Designing a minibinder against the formaldehyde-activating enzyme GFA

The target is a protein from Pseudomonadota annotated as a glutathione-dependent formaldehyde-activating enzyme, GFA. The site in question is made mostly of strands and their neighbouring loops, with a little helix alongside, and it mixes hydrophobic and acidic side chains.

Target sequence: MTQDYTGSCLCGAIAFELTGDIAAFFLCYCSRCRKGTGSAHAANLFAPDALIYWTRGAEHLRQYQHNNSRHCRSFCPTCASPMPQVQPDCIVIPAGCLDQVPEVPISAGICWSDRAKWVDGIAAADKTDGLPQNHSRR

Starting binder, 78 residues: NPRLEQFLFYAKRFIKLVKEGKSLKRIKRIFRGLEKFFKKLEKKGLSEKEMKKLYKEFDKVVKVYEKFVKKNKDFNKQ

The predicted pose of the binder on its target:
Amino acid sequence: MTQDYTGSCLCGAIAFELTGDIAAFFLCYCSRCRKGTGSAHAANLFAPDALIYWTRGAEHLRQYQHNNSRHCRSFCPTCASPMPQVQPDCIVIPAGCLDQVPEVPISAGICWSDRAKWVDGIAAADKTDGLPQNHSRR
Amino acid sequence: NPRLEQFLFYAKRFIKLVKEGKSLKRIKRIFRGLEKFFKKLEKKGLSEKEMKKLYKEFDKVVKVYEKFVKKNKDFNKQ
Repeated sequence: MTQDYTGSCLCGAIAFELTGDIAAFFLCYCSRCRKGTGSAHAANLFAPDALIYWTRGAEHLRQYQHNNSRHCRSFCPTCASPMPQVQPDCIVIPAGCLDQVPEVPISAGICWSDRAKWVDGIAAADKTDGLPQNHSRR
Repeated sequence: NPRLEQFLFYAKRFIKLVKEGKSLKRIKRIFRGLEKFFKKLEKKGLSEKEMKKLYKEFDKVVKVYEKFVKKNKDFNKQ
């Protein structure tokens, strides 16, 4: 059966429902995706057969189109949260804006050779259940 | 109305996918999503002009869907 998802931006000005299956979950390590997220990658769900219903604030959305690429971002201008991008053939959903865990596993890390080298250290880095002990105390 | 514009976009895309011969399973799934979207829009208090456009486009979607489903069932029976 078709899966329903909900999501929103951090500040709540924009909210949506997504109806349909997610076909792929990619982590893209290209430089454009790193600059677009300010992080190691962009984590995007691809849903060519899904439909999006904006429950709040659709008119608030802003777009950035990078002129020499297919790189396009939708975002909330108030809180900067990335938001779903409706493309001609697909809905592209930043995984972090969904309220539910996507029912698909990560399909691949793509553009892997372009990754920032510090990505290779993530597995070995300490993992804490909150802020680091010294930081959370001071 | 941005929600109406999104519905019109999905309706056009649905018709294109039917013409491209996508599987019955995919077409049924997409239609169910369009039907949910239509029902939500019916409740939004659209203007009379907007309601006429919504019903016109959804009627087209339903006709395309029913013809596609019938064609695929007839093929499978033979």

All structures and binding effects here are computed rather than measured, so they may be mistaken. Each step edits the best design so far, the baseline. At first this is the starting binder, which cannot be placed on the target with confidence.

Step 1. Following G33->R, the binder is predicted to bind the target more weakly. The edit puts a long, charged side chain into the binder's second helix where there was none. Neither version docks reliably, so there are no contacts to explain the drop. The baseline keeps its glycine.

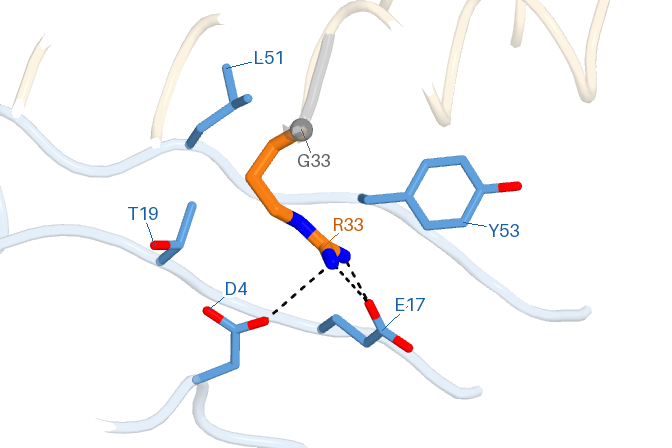
G33->R with the old binder laid onto the new pose, showing the old residue in gray, the new side chain in orange and target D4, E17, T19, L51 and Y53 in blue. In every panel, a dashed line is a polar contact in that particular model; only those that persist from model to model count as bonds in the text.

Step 2. As a result of Y10->H, predicted affinity is neither clearly gained nor lost. The tyrosine, in the binder's first helix, has no dependable placement, whereas the histidine rests against target L51 and hydrogen-bonds to the backbone of I52. A smaller, more polar ring can apparently sit here, but it brings no net advantage and is not kept.

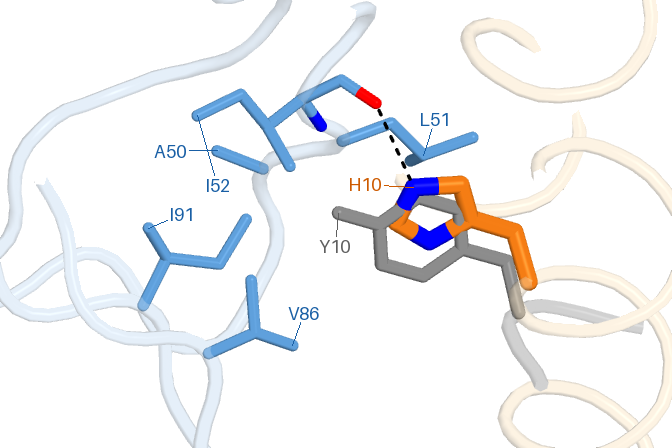
Y10->H, with target A50, L51, I52, V86 and I91.

Step 3. The modelled interaction between the target and the R26->A variant suffers. The edit strips a positive side chain from the second helix, which could matter on a surface bearing acidic residues. With the docking uncertain both before and after, that remains a guess. R26 stays.

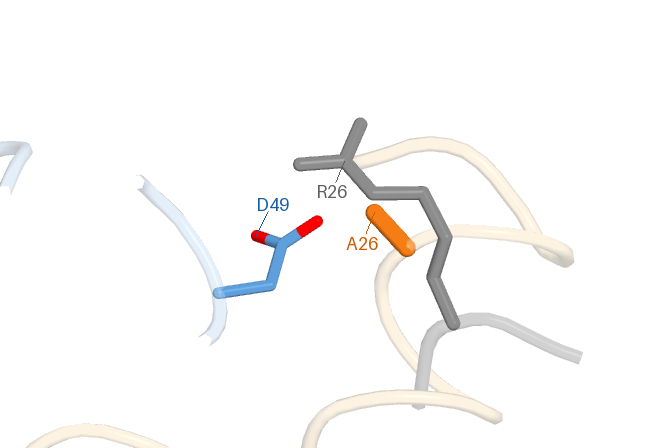
R26->A, with target D49.

Step 4. Compared with the baseline, the binder carrying R13->Y shows a loss of predicted affinity. A flexible, charged side chain in the first helix becomes a neutral aromatic one. Neither design has a trustworthy position on the target, so I cannot tie the loss to a contact. The edit is dropped.

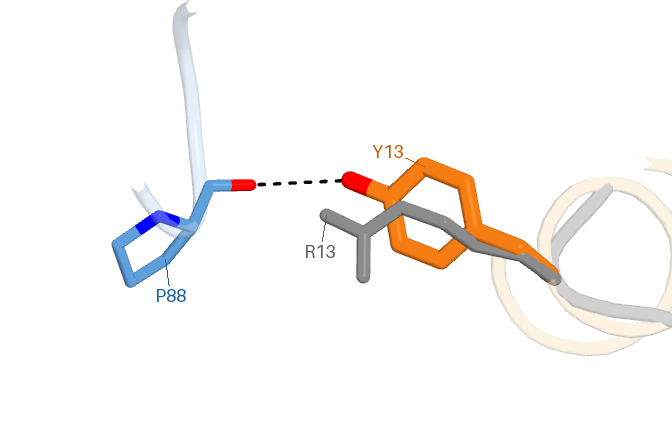
R13->Y with the old binder laid onto the new pose, beside target P88.

Step 5. With R13->S, the binder is expected to bind more weakly. Again the placement is too uncertain to read. Since a small polar residue and a large ring both do worse, bulk alone is an unlikely explanation, and arginine's charge or reach may be what counts. R13 is retained.

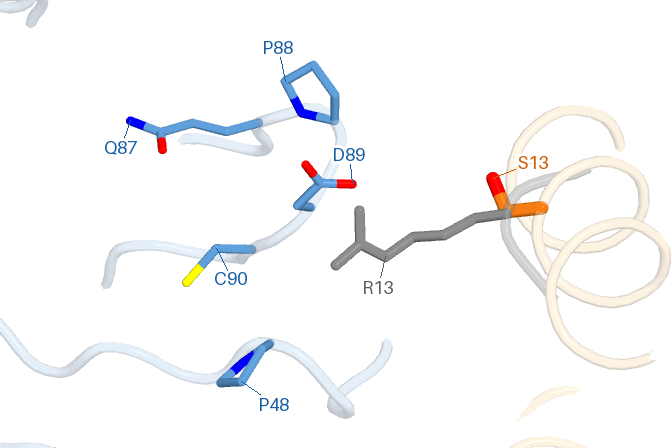
R13->S, with target P48, Q87, P88, D89 and C90.

Step 6. As a result of K16->R, the binder gains predicted affinity. With lysine at this first-helix position there is no well-defined complex. With arginine there is, and the new side chain forms a salt bridge with target D89 and a hydrogen bond to the backbone of P88. The charge is unchanged, so the benefit probably comes from the guanidinium group, whose spread of donors can engage a carboxylate and a neighbouring carbonyl together. This variant becomes the baseline.

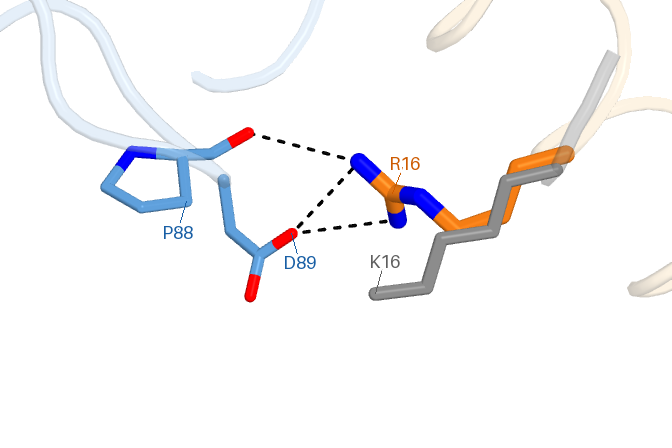
K16->R, with target P88 and D89.

Step 7. The computed interaction suffers in the F37->T variant. In the baseline, this second-helix phenylalanine lies against target Y53, and after the edit the binder no longer docks convincingly. Threonine is probably too short and polar to replace an aromatic contact, and its branched side chain is also less comfortable in a helix. F37 stays.

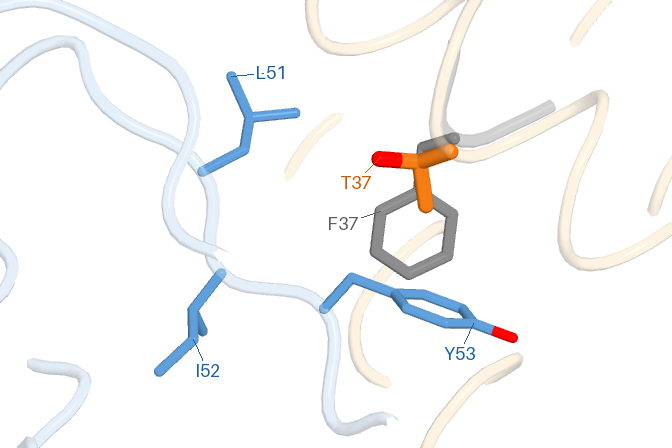
F37->T, with target L51, I52 and Y53.

Step 8. Relative to the baseline, the binder carrying L34->A shows a large loss of predicted affinity. L34, one helical turn from F37, makes hydrophobic contact with target L51, and the alanine variant has no reliable binding position. Alanine suits a helix well, so the likelier cause is the missing nonpolar bulk against the target strand. The leucine is kept.

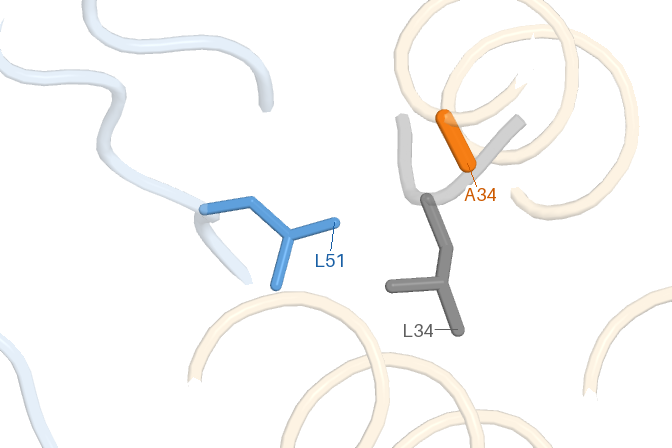
L34->A, with target L51.

Step 9. Following G33->V, the binder is predicted to bind much more weakly. The baseline glycine only grazes target T19 and L51, and with valine the docking becomes uncertain. Such light contact could suggest a gap to fill, but this result and the earlier arginine fit better with a helix passing too close to the target to allow a side chain. The edit is discarded.

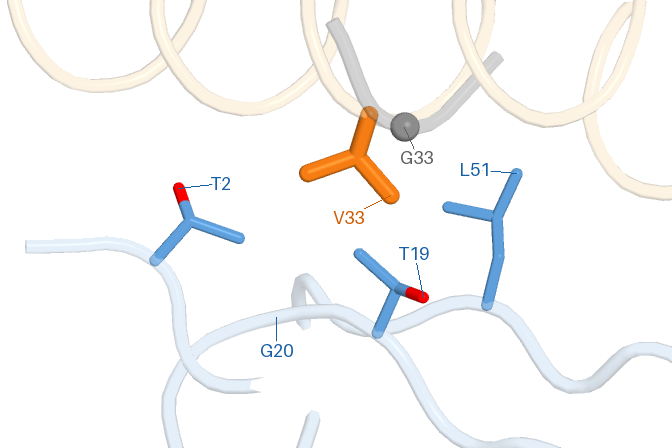
G33->V, with target T2, T19, G20 and L51.

Step 10. As a result of F9->L, predicted affinity is lost. The phenylalanine, in the first helix, covers target V86 and P88, while the leucine holds no consistent contact with the target. Its neighbour on the binder, Y10, also loses touch with target I91. Hydrophobicity alone seems insufficient here, perhaps because it takes a broad ring to span valine and proline. F9 remains.

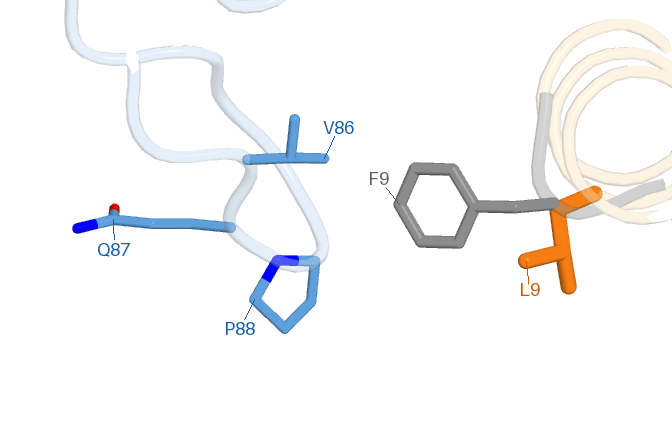
F9->L, with target V86, Q87 and P88.

Step 11. The modelled interaction between the target and the Q6->F variant suffers badly. The glutamine, a turn earlier in the first helix, just brushes target I52 and W54, and the phenylalanine variant cannot be placed with any assurance. Those neighbours look inviting for an aromatic group, but a rigid ring may not fit where a slender, flexible amide does. The baseline keeps Q6.

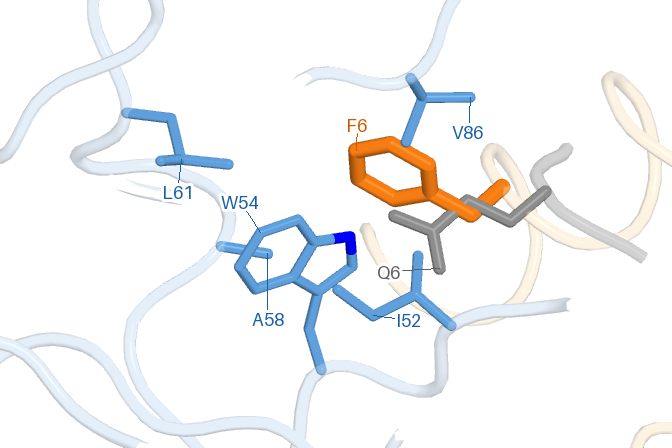
Q6->F, with target I52, W54, A58, L61 and V86.

Step 12. Compared with the baseline, the binder carrying Y10->F shows a gain in predicted affinity. The tyrosine sits against target L51, I52 and I91 and hydrogen-bonds to the I52 backbone. Phenylalanine gives up that bond, keeps the nonpolar contacts and adds V86, and binder Q6 now meets V86 as well. Histidine also bonded to this backbone without an overall gain, so I infer that a snug nonpolar fit is worth more here than the hydrogen bond. The edit joins K16->R in the baseline.

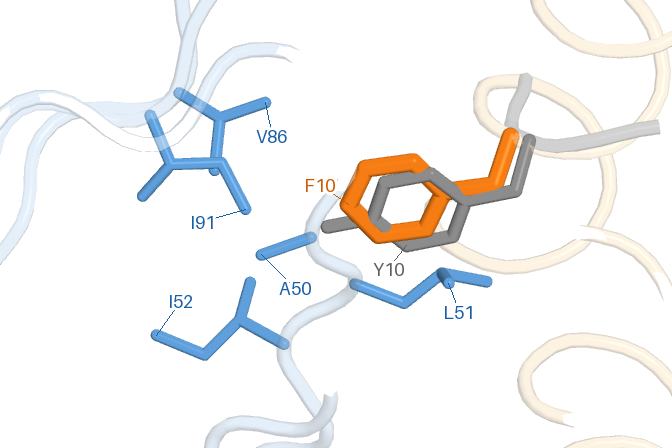
Y10->F, with target A50, L51, I52, V86 and I91.

Step 13. With F9->I, the binder is expected to bind far more weakly. The ring that rests on target V86 and P88 is removed, and the complex loses its definition. Both aliphatic replacements have now done worse, supporting a preference for the aromatic face. Isoleucine's branching near the backbone may add to the cost, although the two were tried on different baselines. F9 stays.

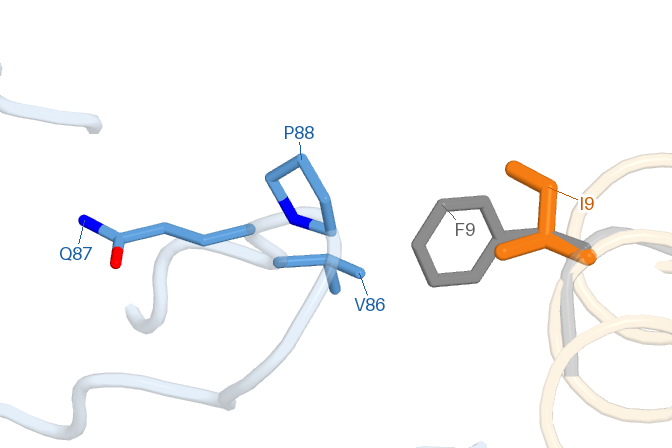
F9->I, with target V86, Q87 and P88.

Step 14. As a result of G33->Y, a great deal of predicted affinity is lost. Glycine's glancing approach to target T19 and L51 gives way to an unresolved docking. Charged, branched and aromatic replacements have all scored against this position, and lack of room is the simplest explanation they share. The glycine is retained.

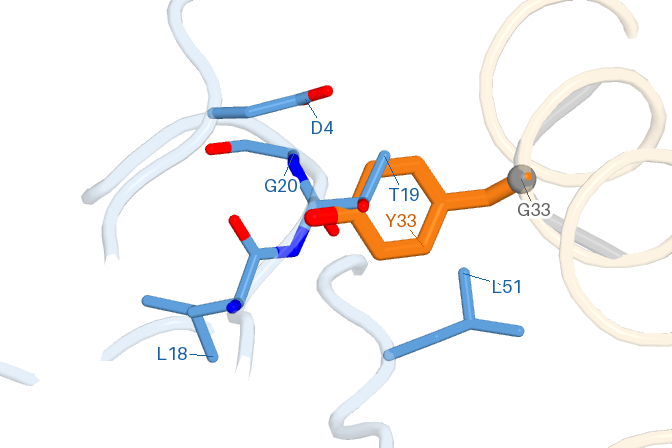
G33->Y with the variant laid onto the earlier design's pose, among target D4, L18, T19, G20 and L51.

Step 15. The computed interaction suffers severely in the R13->W variant. In the current baseline, the arginine lies along target D49 and hydrogen-bonds to the backbone of P48, D49 and A50. With tryptophan, no dependable complex emerges. The loop seems to need several donors at the end of a flexible chain, which tryptophan cannot supply, and the same reasoning fits the earlier tyrosine and serine. R13 remains.

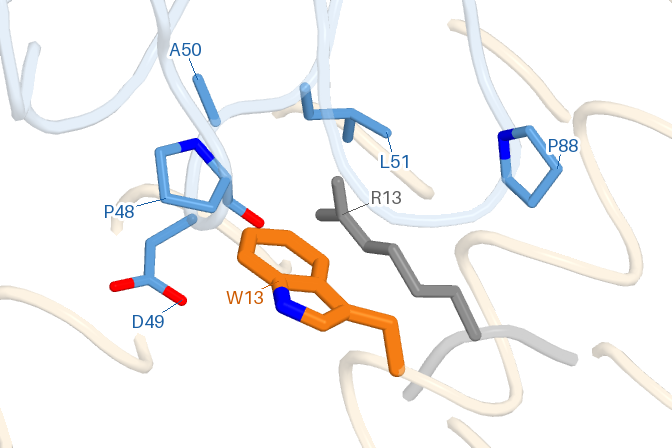
R13->W, with target P48, D49, A50, L51 and P88.

Step 16. In comparison to the baseline, the binder carrying R3->N shows a large gain in predicted affinity. The arginine, near the start of the first helix, leans on target Y53 and hydrogen-bonds to the backbone of W54 and T55. Asparagine gives up the T55 bond but keeps the Y53 contact and the W54 bond, and it also nestles against W54. Binder Q6 settles onto target I52 too. The shorter side chain may let this end of the helix seat more closely, though the contacts only partly explain so large a change. The edit is kept.

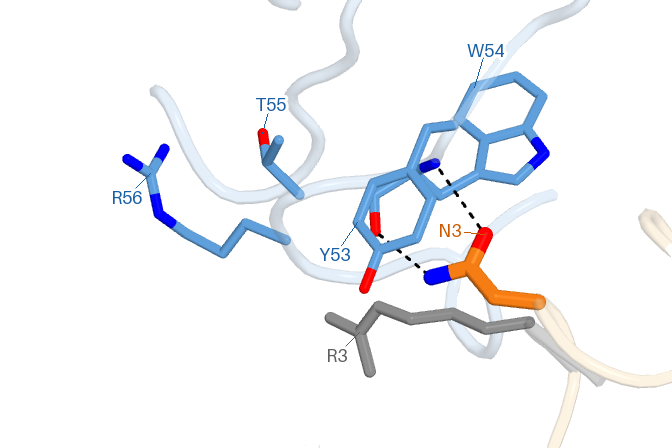
R3->N, with target Y53, W54, T55 and R56.

The best design overall carries R3->N + Y10->F + K16->R. It is predicted to bind far better than the starting binder, and its interface is modelled with confidence.

Final binder: NPNLEQFLFFAKRFIRLVKEGKSLKRIKRIFRGLEKFFKKLEKKGLSEKEMKKLYKEFDKVVKVYEKFVKKNKDFNKQ

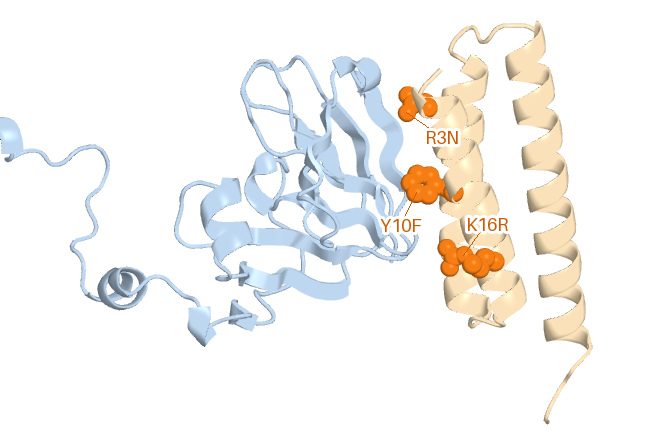
The whole final complex, with the target in pale blue, the binder in pale orange and the side chains that differ from the start as orange spheres.

The predictions favor a hydrophobic centre drawn from both binder helices. From the first, F10 meets target L51, I52, V86 and I91, and F9 covers V86 and P88. Phenylalanine is the best residue tried at each. From the second, L34 and F37 bring nonpolar bulk to target L51, with F37 also reaching Y53. Beside them, position 33 appears to need glycine.

Around that centre, the predictions favor arginine facing the target's loops: binder R13 for the backbone from P48 to A50, and R16 for P88 and D89. Binder R26 forms a salt bridge with target D49 in the final model, which may explain the early cost of alanine there. Binder R29, K36 and K40 pair with target D21, D4 and E17 respectively, although none of these pairs was tested by an edit. Near target W54, the preferred side chains are modest amides, with binder N3 bonding to its backbone and Q6 hydrogen-bonding to it while resting on I52.

The changes to avoid, on these predictions, are shrinking binder L34 or F37, making F9 aliphatic, replacing R13 or R26, and adding bulk at positions 6 and 33, where a light contact does not seem to mean spare room.